# Reading a minibinder's interface with a GIY-YIG domain-containing protein

Our target is a GIY-YIG domain-containing protein: MRYSYVYILTNEINTVLYIGVTDNLIKRIYQHKMKVVSGFTSKYNVNKLVYYEIYEDIIEAIKREKQLKNWHREWKINLIKRNNPDFNDLHDSLL

We start from this 86-residue minibinder: YSAKETKAFNKLLDFMMKFAKEKLKKDPSKEAMIKIHKAQNKAFDKFMQMMGAEAAAGPGGGDDDDDDAAATLESLFEEFLKLLKQ

Backbone model:
């Protein structure tokens, strides 16, 4: 079974949020941390995984991604805080 | 968004996240996580539709009810729980 993930990254001081979709969460976060993926996250060091969701269908994940991108920042922060109030990097817990 | 809308959002979020946390404590499988994420997403979608004003025409009763979020939240809580009751 191949899963799709919707994830949220932030920078070290938790001031910038990035939302993405991938079929391999562990590898994608590693790529962000190593700056192999050029663009916004590499330029602004947005590589700390603070939230994710799992779906069976990429279409559902993309739909959720679009929903989250339209939410107010405060609502996204509150979503993260409910299970990760300290904004810990969740990458290690996936291993 | 208004302070009232944000308060309602936070109440919905608190309810669903507390329930999800308890359920995943017993069954931390990816299958359980997927069920929970799908149910939460559906509840958030419906909440956003209710807040985002109706389409140009308001189907259903067409009444302008008071901005009472309590009845709406209870309906969303019940639907969320039904989706996770298997």
């Amino acid at each position: 079974m191949r899963y799709s993930y919707v994830y949220i990254l932030t920078n070290e001081i938790n001031t910038v949020l990035y939302i993405g979709v991938t079929d391999n969460l562990i590898k994608r976060i590693y790529q962000h941390k190593m700056k192999v993926v050029s663009g916004f996250t590499s330029k602004y060091n947005v590589n700390k995984l603070v939230y994710y969701e799992i779906y069976e269908d990429i279409i559902e994940a993309i739909k959720r991604e679009k929903q989250l991108k339209n939410w107010h920042r405060e609502w996204k922060i509150n979503l993260i805080k409910r299970n990760n109030p300290d904004f810990n990097d969740l990458h290690d817990s996936l291993l | 968004y208004s302070a009232k809308e944000t308060k309602a959002f936070n109440k919905l979020l608190d309810f669903m996240m507390k329930f999800a946390k308890e359920k995943l404590k017993k069954d931390p499988s990816k299958e359980a996580m997927i069920k929970i994420h799908k149910a939460q997403n559906k509840a958030f979608d419906k909440f956003m539709q209710m807040m985002g004003a109706e389409a140009a025409a308001g189907p259903g009763g067409g009444d302008d009810d008071d901005d009472d979020a309590a009845a709406t939240l209870e309906s969303l809580f019940e639907e969320f729980l039904k989706l996770l009751k298997q």

Let's walk across the site. The binder's first helix lies against a helical stretch of the target carrying W75, N78, L79 and R82. Its second helix runs from the target's strand residues E53, I54 and Y55, past helical E60, R64 and Q67, to W71 in a loop.

All structures and binding outcomes here are computed predictions, with no experiment behind them. Substitutions are always in the binder, and each variant is built on and compared with the current lead, our best design so far.

## 1. N10->D/M48->L

We try N10->D/M48->L, and the predicted verdict is a loss. In the first helix, D10 keeps the hydrogen bond to target N78 but puts a negative charge near target E74. In the second, M48 touches target W71 and W75, while leucine reaches only W75. Repulsion, lost packing or both could be responsible.

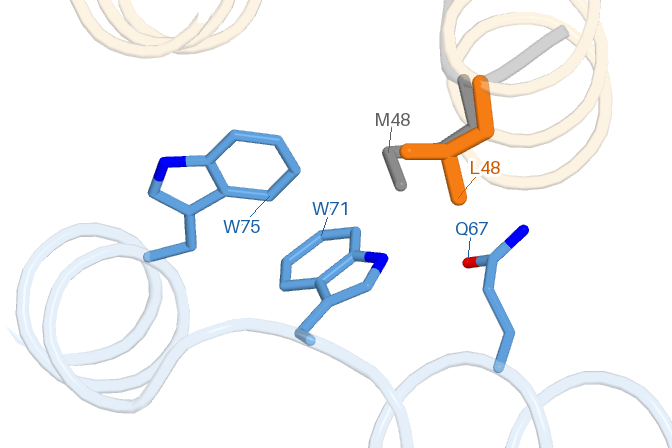
M48->L near target Q67, W71 and W75, with the old side chain gray, the new one orange and target residues blue. These views use one predicted model apiece and draw its polar contacts as dashes; the description keeps to bonds found in a majority of the models.

## 2. T6->R/M48->L

With T6->R/M48->L, affinity is predicted to fall sharply. T6, in the first helix, hydrogen-bonds to target W75, and a long, charged arginine may not fit there. But the variant has no reliable modelled placement, and we can't separate the two substitutions.

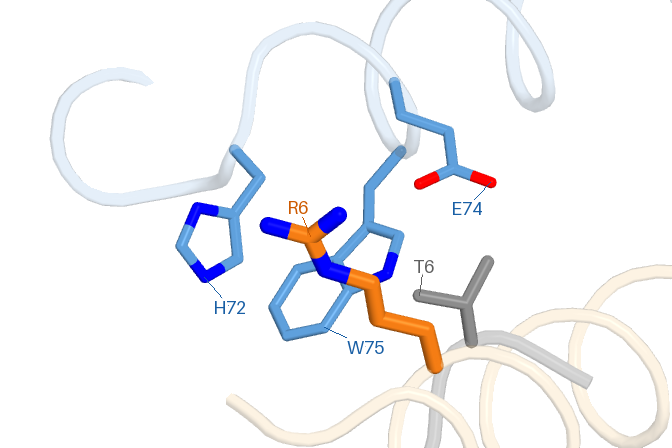
T6->R near target H72, E74 and W75.

## 3. I34->V/N41->T

Honestly, I34->V/N41->T looks like an improvement in predicted binding. Both positions sit in the second helix. The smaller V34 keeps isoleucine's contacts with target Y3, I54, Y55 and E56. T41 still rests against target R64, now bonds to Q67 through backbone, and adds a hydrogen bond to Y55. Short, branched side chains may suit this stretch, though neither earns the credit alone. This becomes the current lead.

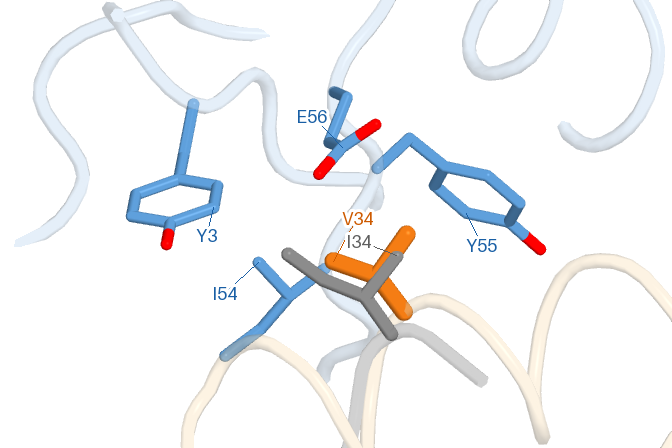
I34->V beside target Y3, I54, Y55 and E56.

## 4. Y1->P/K30->I

For Y1->P/K30->I, the computed verdict is a gain. In the binder's opening loop, proline touches target H72 as tyrosine does. In the second helix, I30 gives up lysine's hydrogen bond to target Y5, keeps the contact with Y3 and adds I54. That extra nonpolar packing plausibly helps, though proline may contribute too. We carry both forward.

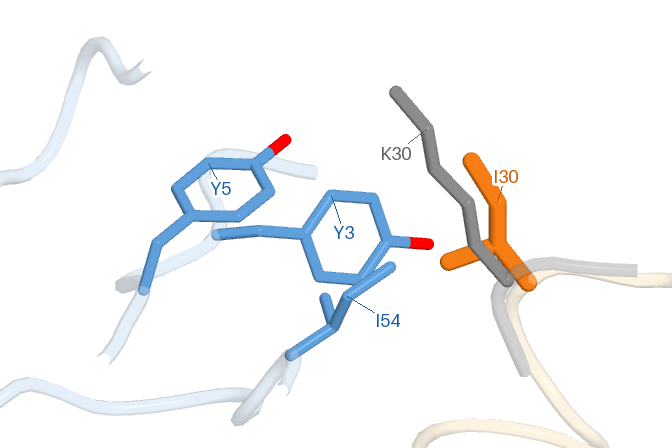
K30->I beside target Y3, Y5 and I54.

## 5. N10->E/F47->K

Given N10->E/F47->K, we expect a large drop in affinity. In the current lead, N10 hydrogen-bonds to target N78, and F47, in the second helix, lies against target W75. No dependable arrangement emerges for the variant. Perhaps target E74 repels glutamate, or lysine is a poor substitute for an aromatic ring.

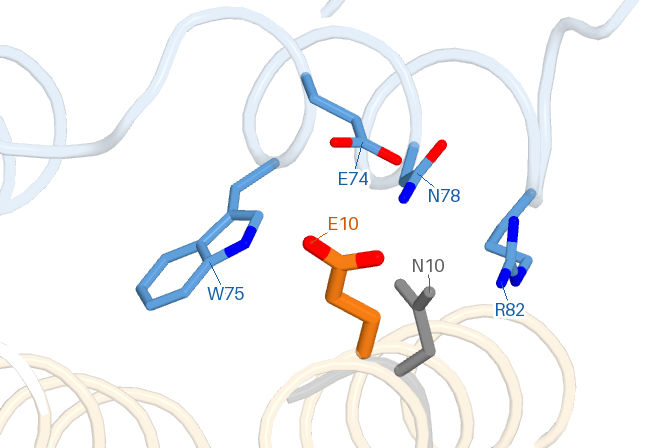
N10->E laid onto the earlier design's pose, near target E74, W75, N78 and R82.

## 6. M17->N/H37->V

Frankly, M17->N/H37->V looks like a big step backward in the prediction. M17, in the first helix, touches target R82 and N83. H37, in the second, covers the target's strand and hydrogen-bonds to the I54 backbone. Valine's side chain can't make that bond, and asparagine offers less nonpolar reach than methionine. Either could matter, but the new contacts are too uncertain to read.

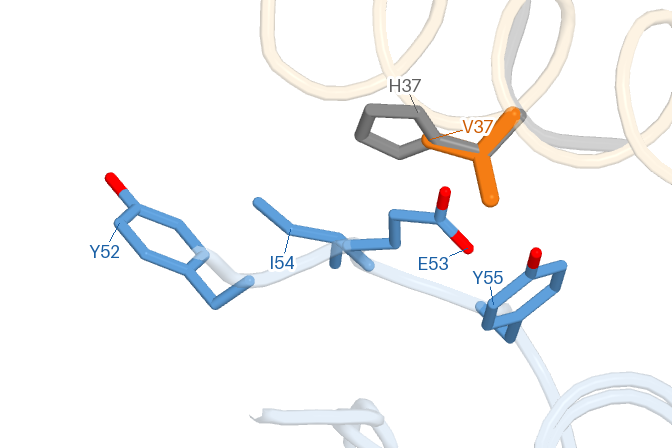
H37->V overlaid on the earlier pose, beside target Y52, E53, I54 and Y55.

## 7. N10->L/L13->I

Next is N10->L/L13->I. Predicted verdict: a heavy loss. Leucine at 10 lacks the amide that bonds to target N78. One turn along, L13 nestles against target N78, L79 and R82, where isoleucine's earlier branching might fit badly. Without a trustworthy complex, both explanations remain inferences.

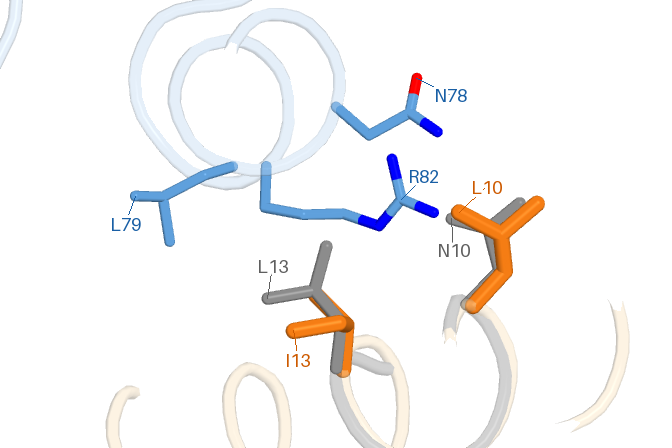
N10->L/L13->I overlaid on the earlier pose, with target N78, L79 and R82.

## 8. P1->Y/H37->N

With P1->Y/H37->N, affinity is expected to decrease. The restored tyrosine still touches target H72. N37 keeps the bond to the target's I54 backbone and the contacts with E53 and Y55, but both it and binder M33 stop packing against I54. Thinner coverage of the strand may cost something, as may removing proline.

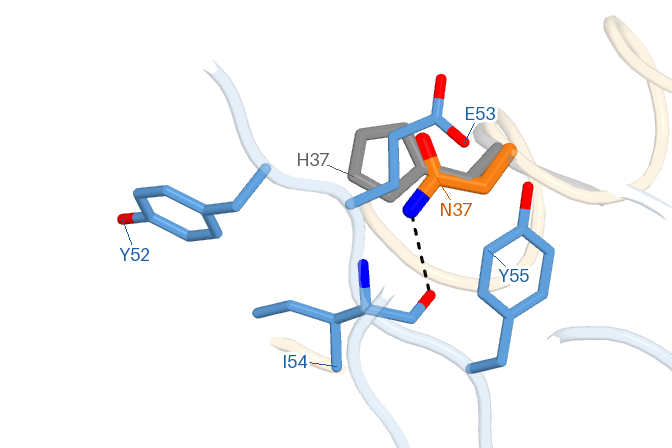
H37->N beside target Y52, E53, I54 and Y55.

## 9. E5->F/K21->R

As modelled, E5->F/K21->R looks like a major setback. In the current lead's first helix, E5 leans on target W75 and K21 hydrogen-bonds to the backbone of target R82. Both replacements are bulkier and might crowd these spots, but the variant can't be placed reliably, so the cause stays open.

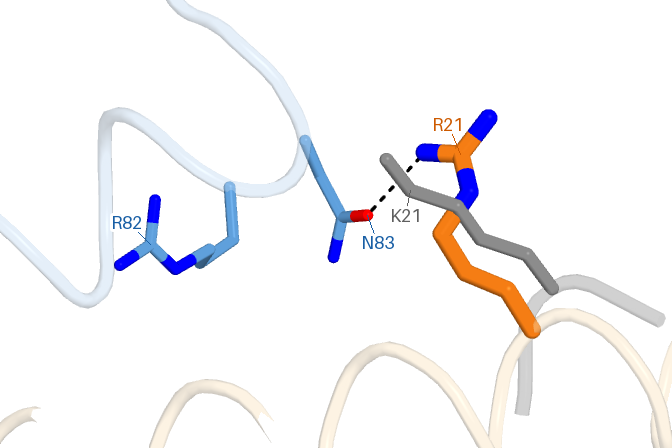
K21->R near target R82 and N83.

## 10. L13->K/F44->L

For L13->K/F44->L, the computed verdict is a large loss. Lysine brings a positive charge to where L13 meets target L79 and the positive R82. In the second helix, leucine removes the ring that F44 sets against target W71. Both changes plausibly weaken packing, although we have no credible bound structure to check.

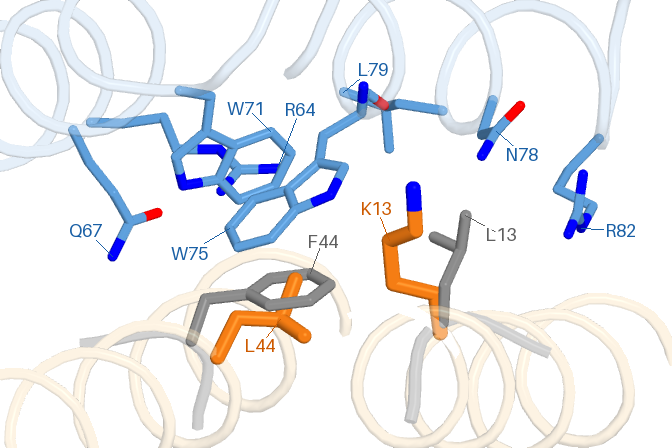
L13->K/F44->L overlaid on the earlier pose, with target residues including W71, W75, L79 and R82.

## 11. L13->F/I30->S

If we make L13->F/I30->S, predicted affinity falls steeply. Phenylalanine may be too large for leucine's place against target N78, L79 and R82. Small, polar serine would offer little of isoleucine's packing against target Y3 and I54. Where this variant sits is again unresolved.

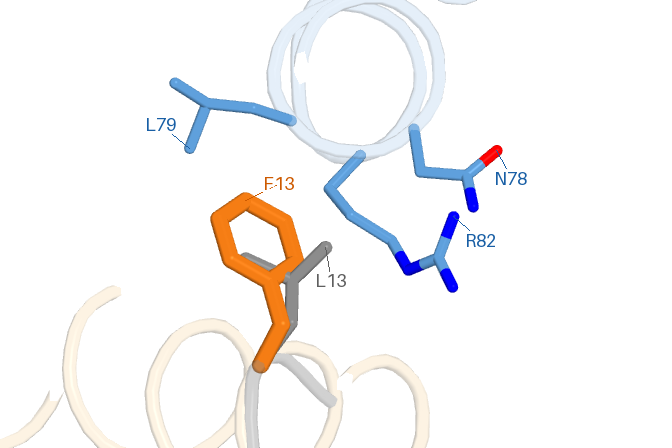
L13->F overlaid on the earlier pose, with target N78, L79 and R82.

## 12. T6->D/H37->N

Honestly, T6->D/H37->N looks like a wash for predicted binding. D6 preserves threonine's hydrogen bond to target W75. N37 keeps the backbone bond to target I54 while losing the packing against it, and binder D45 gains a hydrogen bond to target Q67. These shifts may balance out. We keep the current lead.

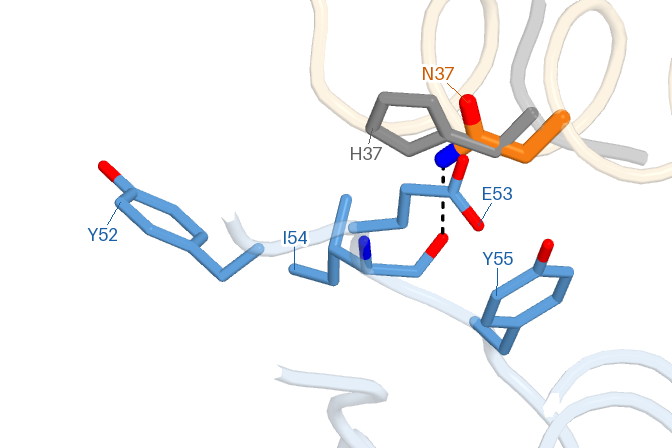
H37->N with target Y52, E53, I54 and Y55.

## 13. V34->H/K38->Y

Now V34->H/K38->Y. Predicted verdict: a severe loss. H34 retains target Y55 and E56, even hydrogen-bonding to E56, but loses valine's contacts with Y3 and I54. A turn along, Y38 touches target E60 without lysine's salt bridge. Binder D45 also gains a bond to target Q67. Apparently the new hydrogen bonds don't compensate, though we can't tell which lost contact matters.

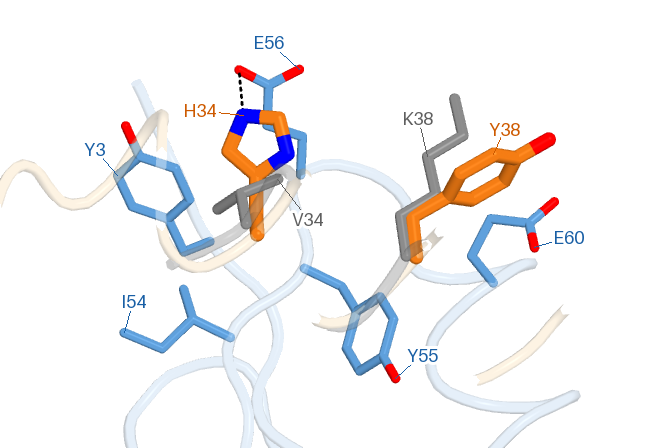
V34->H/K38->Y beside target Y3, I54, Y55, E56 and E60.

## 14. I30->S/F44->H

With I30->S/F44->H, we expect much weaker binding. The current lead sets I30 against target Y3 and I54, and F44 against target W71. Making both more polar may loosen both ends of the second helix's contact, but no convincing placement emerges to confirm that.

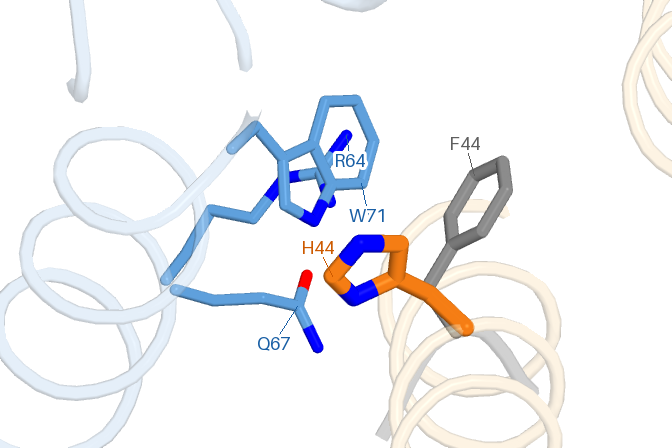
F44->H overlaid on the earlier pose, near target R64, Q67 and W71.

## 15. E5->G/D45->E

In the prediction, E5->G/D45->E looks like a step backward. Glycine loses most of E5's contact with target W75 and may destabilize the helix. E45, like the aspartate it replaces, only grazes target K63 and Q67. Farther away, binder K21 loses its bond to the target's R82 backbone, and binder I30 loses target I54, suggesting a wider shift.

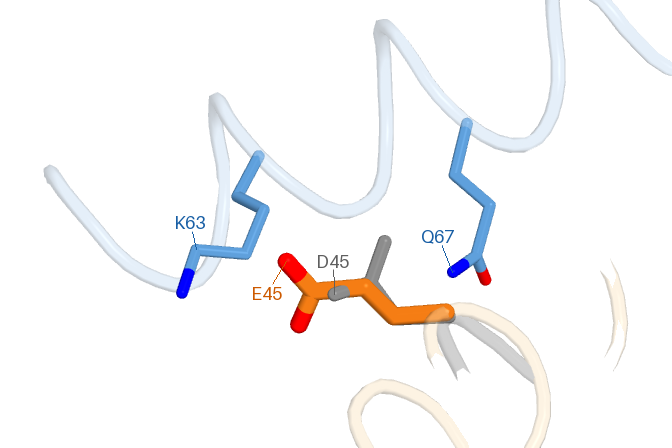
D45->E near target K63 and Q67.

## 16. H37->N/K38->I

We try H37->N/K38->I, and the computed verdict is a gain. N37 again stops packing against target I54 but keeps the backbone bond. I38 gives up the salt bridge to target E60 while still touching that residue, and adds target Y55. Binder D45 gains a hydrogen bond to target Q67, and binder V34 loses target Y3. Since N37 brings no gain in its other pairings, isoleucine against the Y55 ring is a plausible contributor, though never tested alone. We keep both.

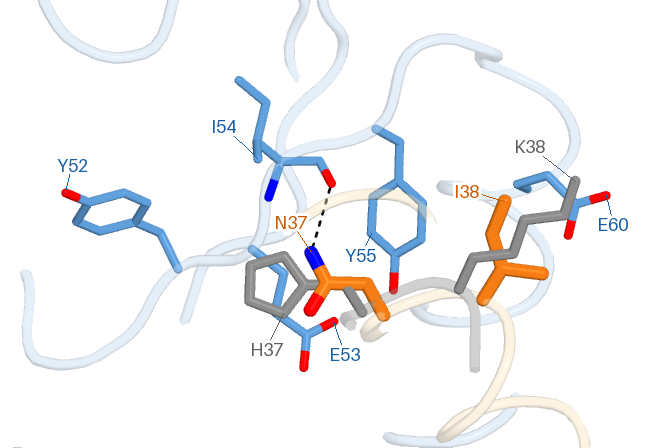
H37->N/K38->I beside target Y52, E53, I54, Y55 and E60.

## What this target wants

Our best design is variant 16, carrying Y1->P/K30->I/I34->V/H37->N/K38->I/N41->T. Its interface is confidently modelled and predicted to be far better than the starting one.

Here is its sequence: PSAKETKAFNKLLDFMMKFAKEKLKKDPSIEAMVKINIAQTKAFDKFMQMMGAEAAAGPGGGDDDDDDAAATLESLFEEFLKLLKQ

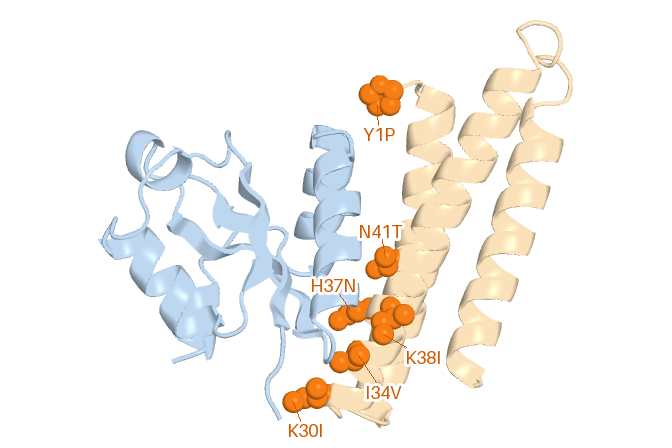
The whole final complex, with the target pale blue, the binder pale orange and side chains that differ from the start as orange spheres.

So what do we take home, remembering that every substitution comes paired? Along the binder's first helix, the predictions favor what is already there: short hydrogen-bonding residues at 6 and 10 for target W75 and N78, and leucine at 13 against target L79. Binder D14, M17 and K21 meet target R82 with a salt bridge, packing and a backbone hydrogen bond.

Along the second helix, they favor branched, nonpolar I30, V34 and I38 over the target's Y3, I54 and Y55 patch, with a side chain at 37 that can hydrogen-bond to the I54 backbone. Polar T41 and D45 meet target Q67, and aromatic F44 and F47 cover target W71 and W75.

The predictions disfavor variants that reshape binder L13, replace N10 or those aromatics, put serine at 30, add bulk at 6 or 34, or remove the hydrogen-bonding group at 37. Overall, they favor nonpolar packing around the target's strand, even at the price of a salt bridge, with the backbone hydrogen bond kept in place.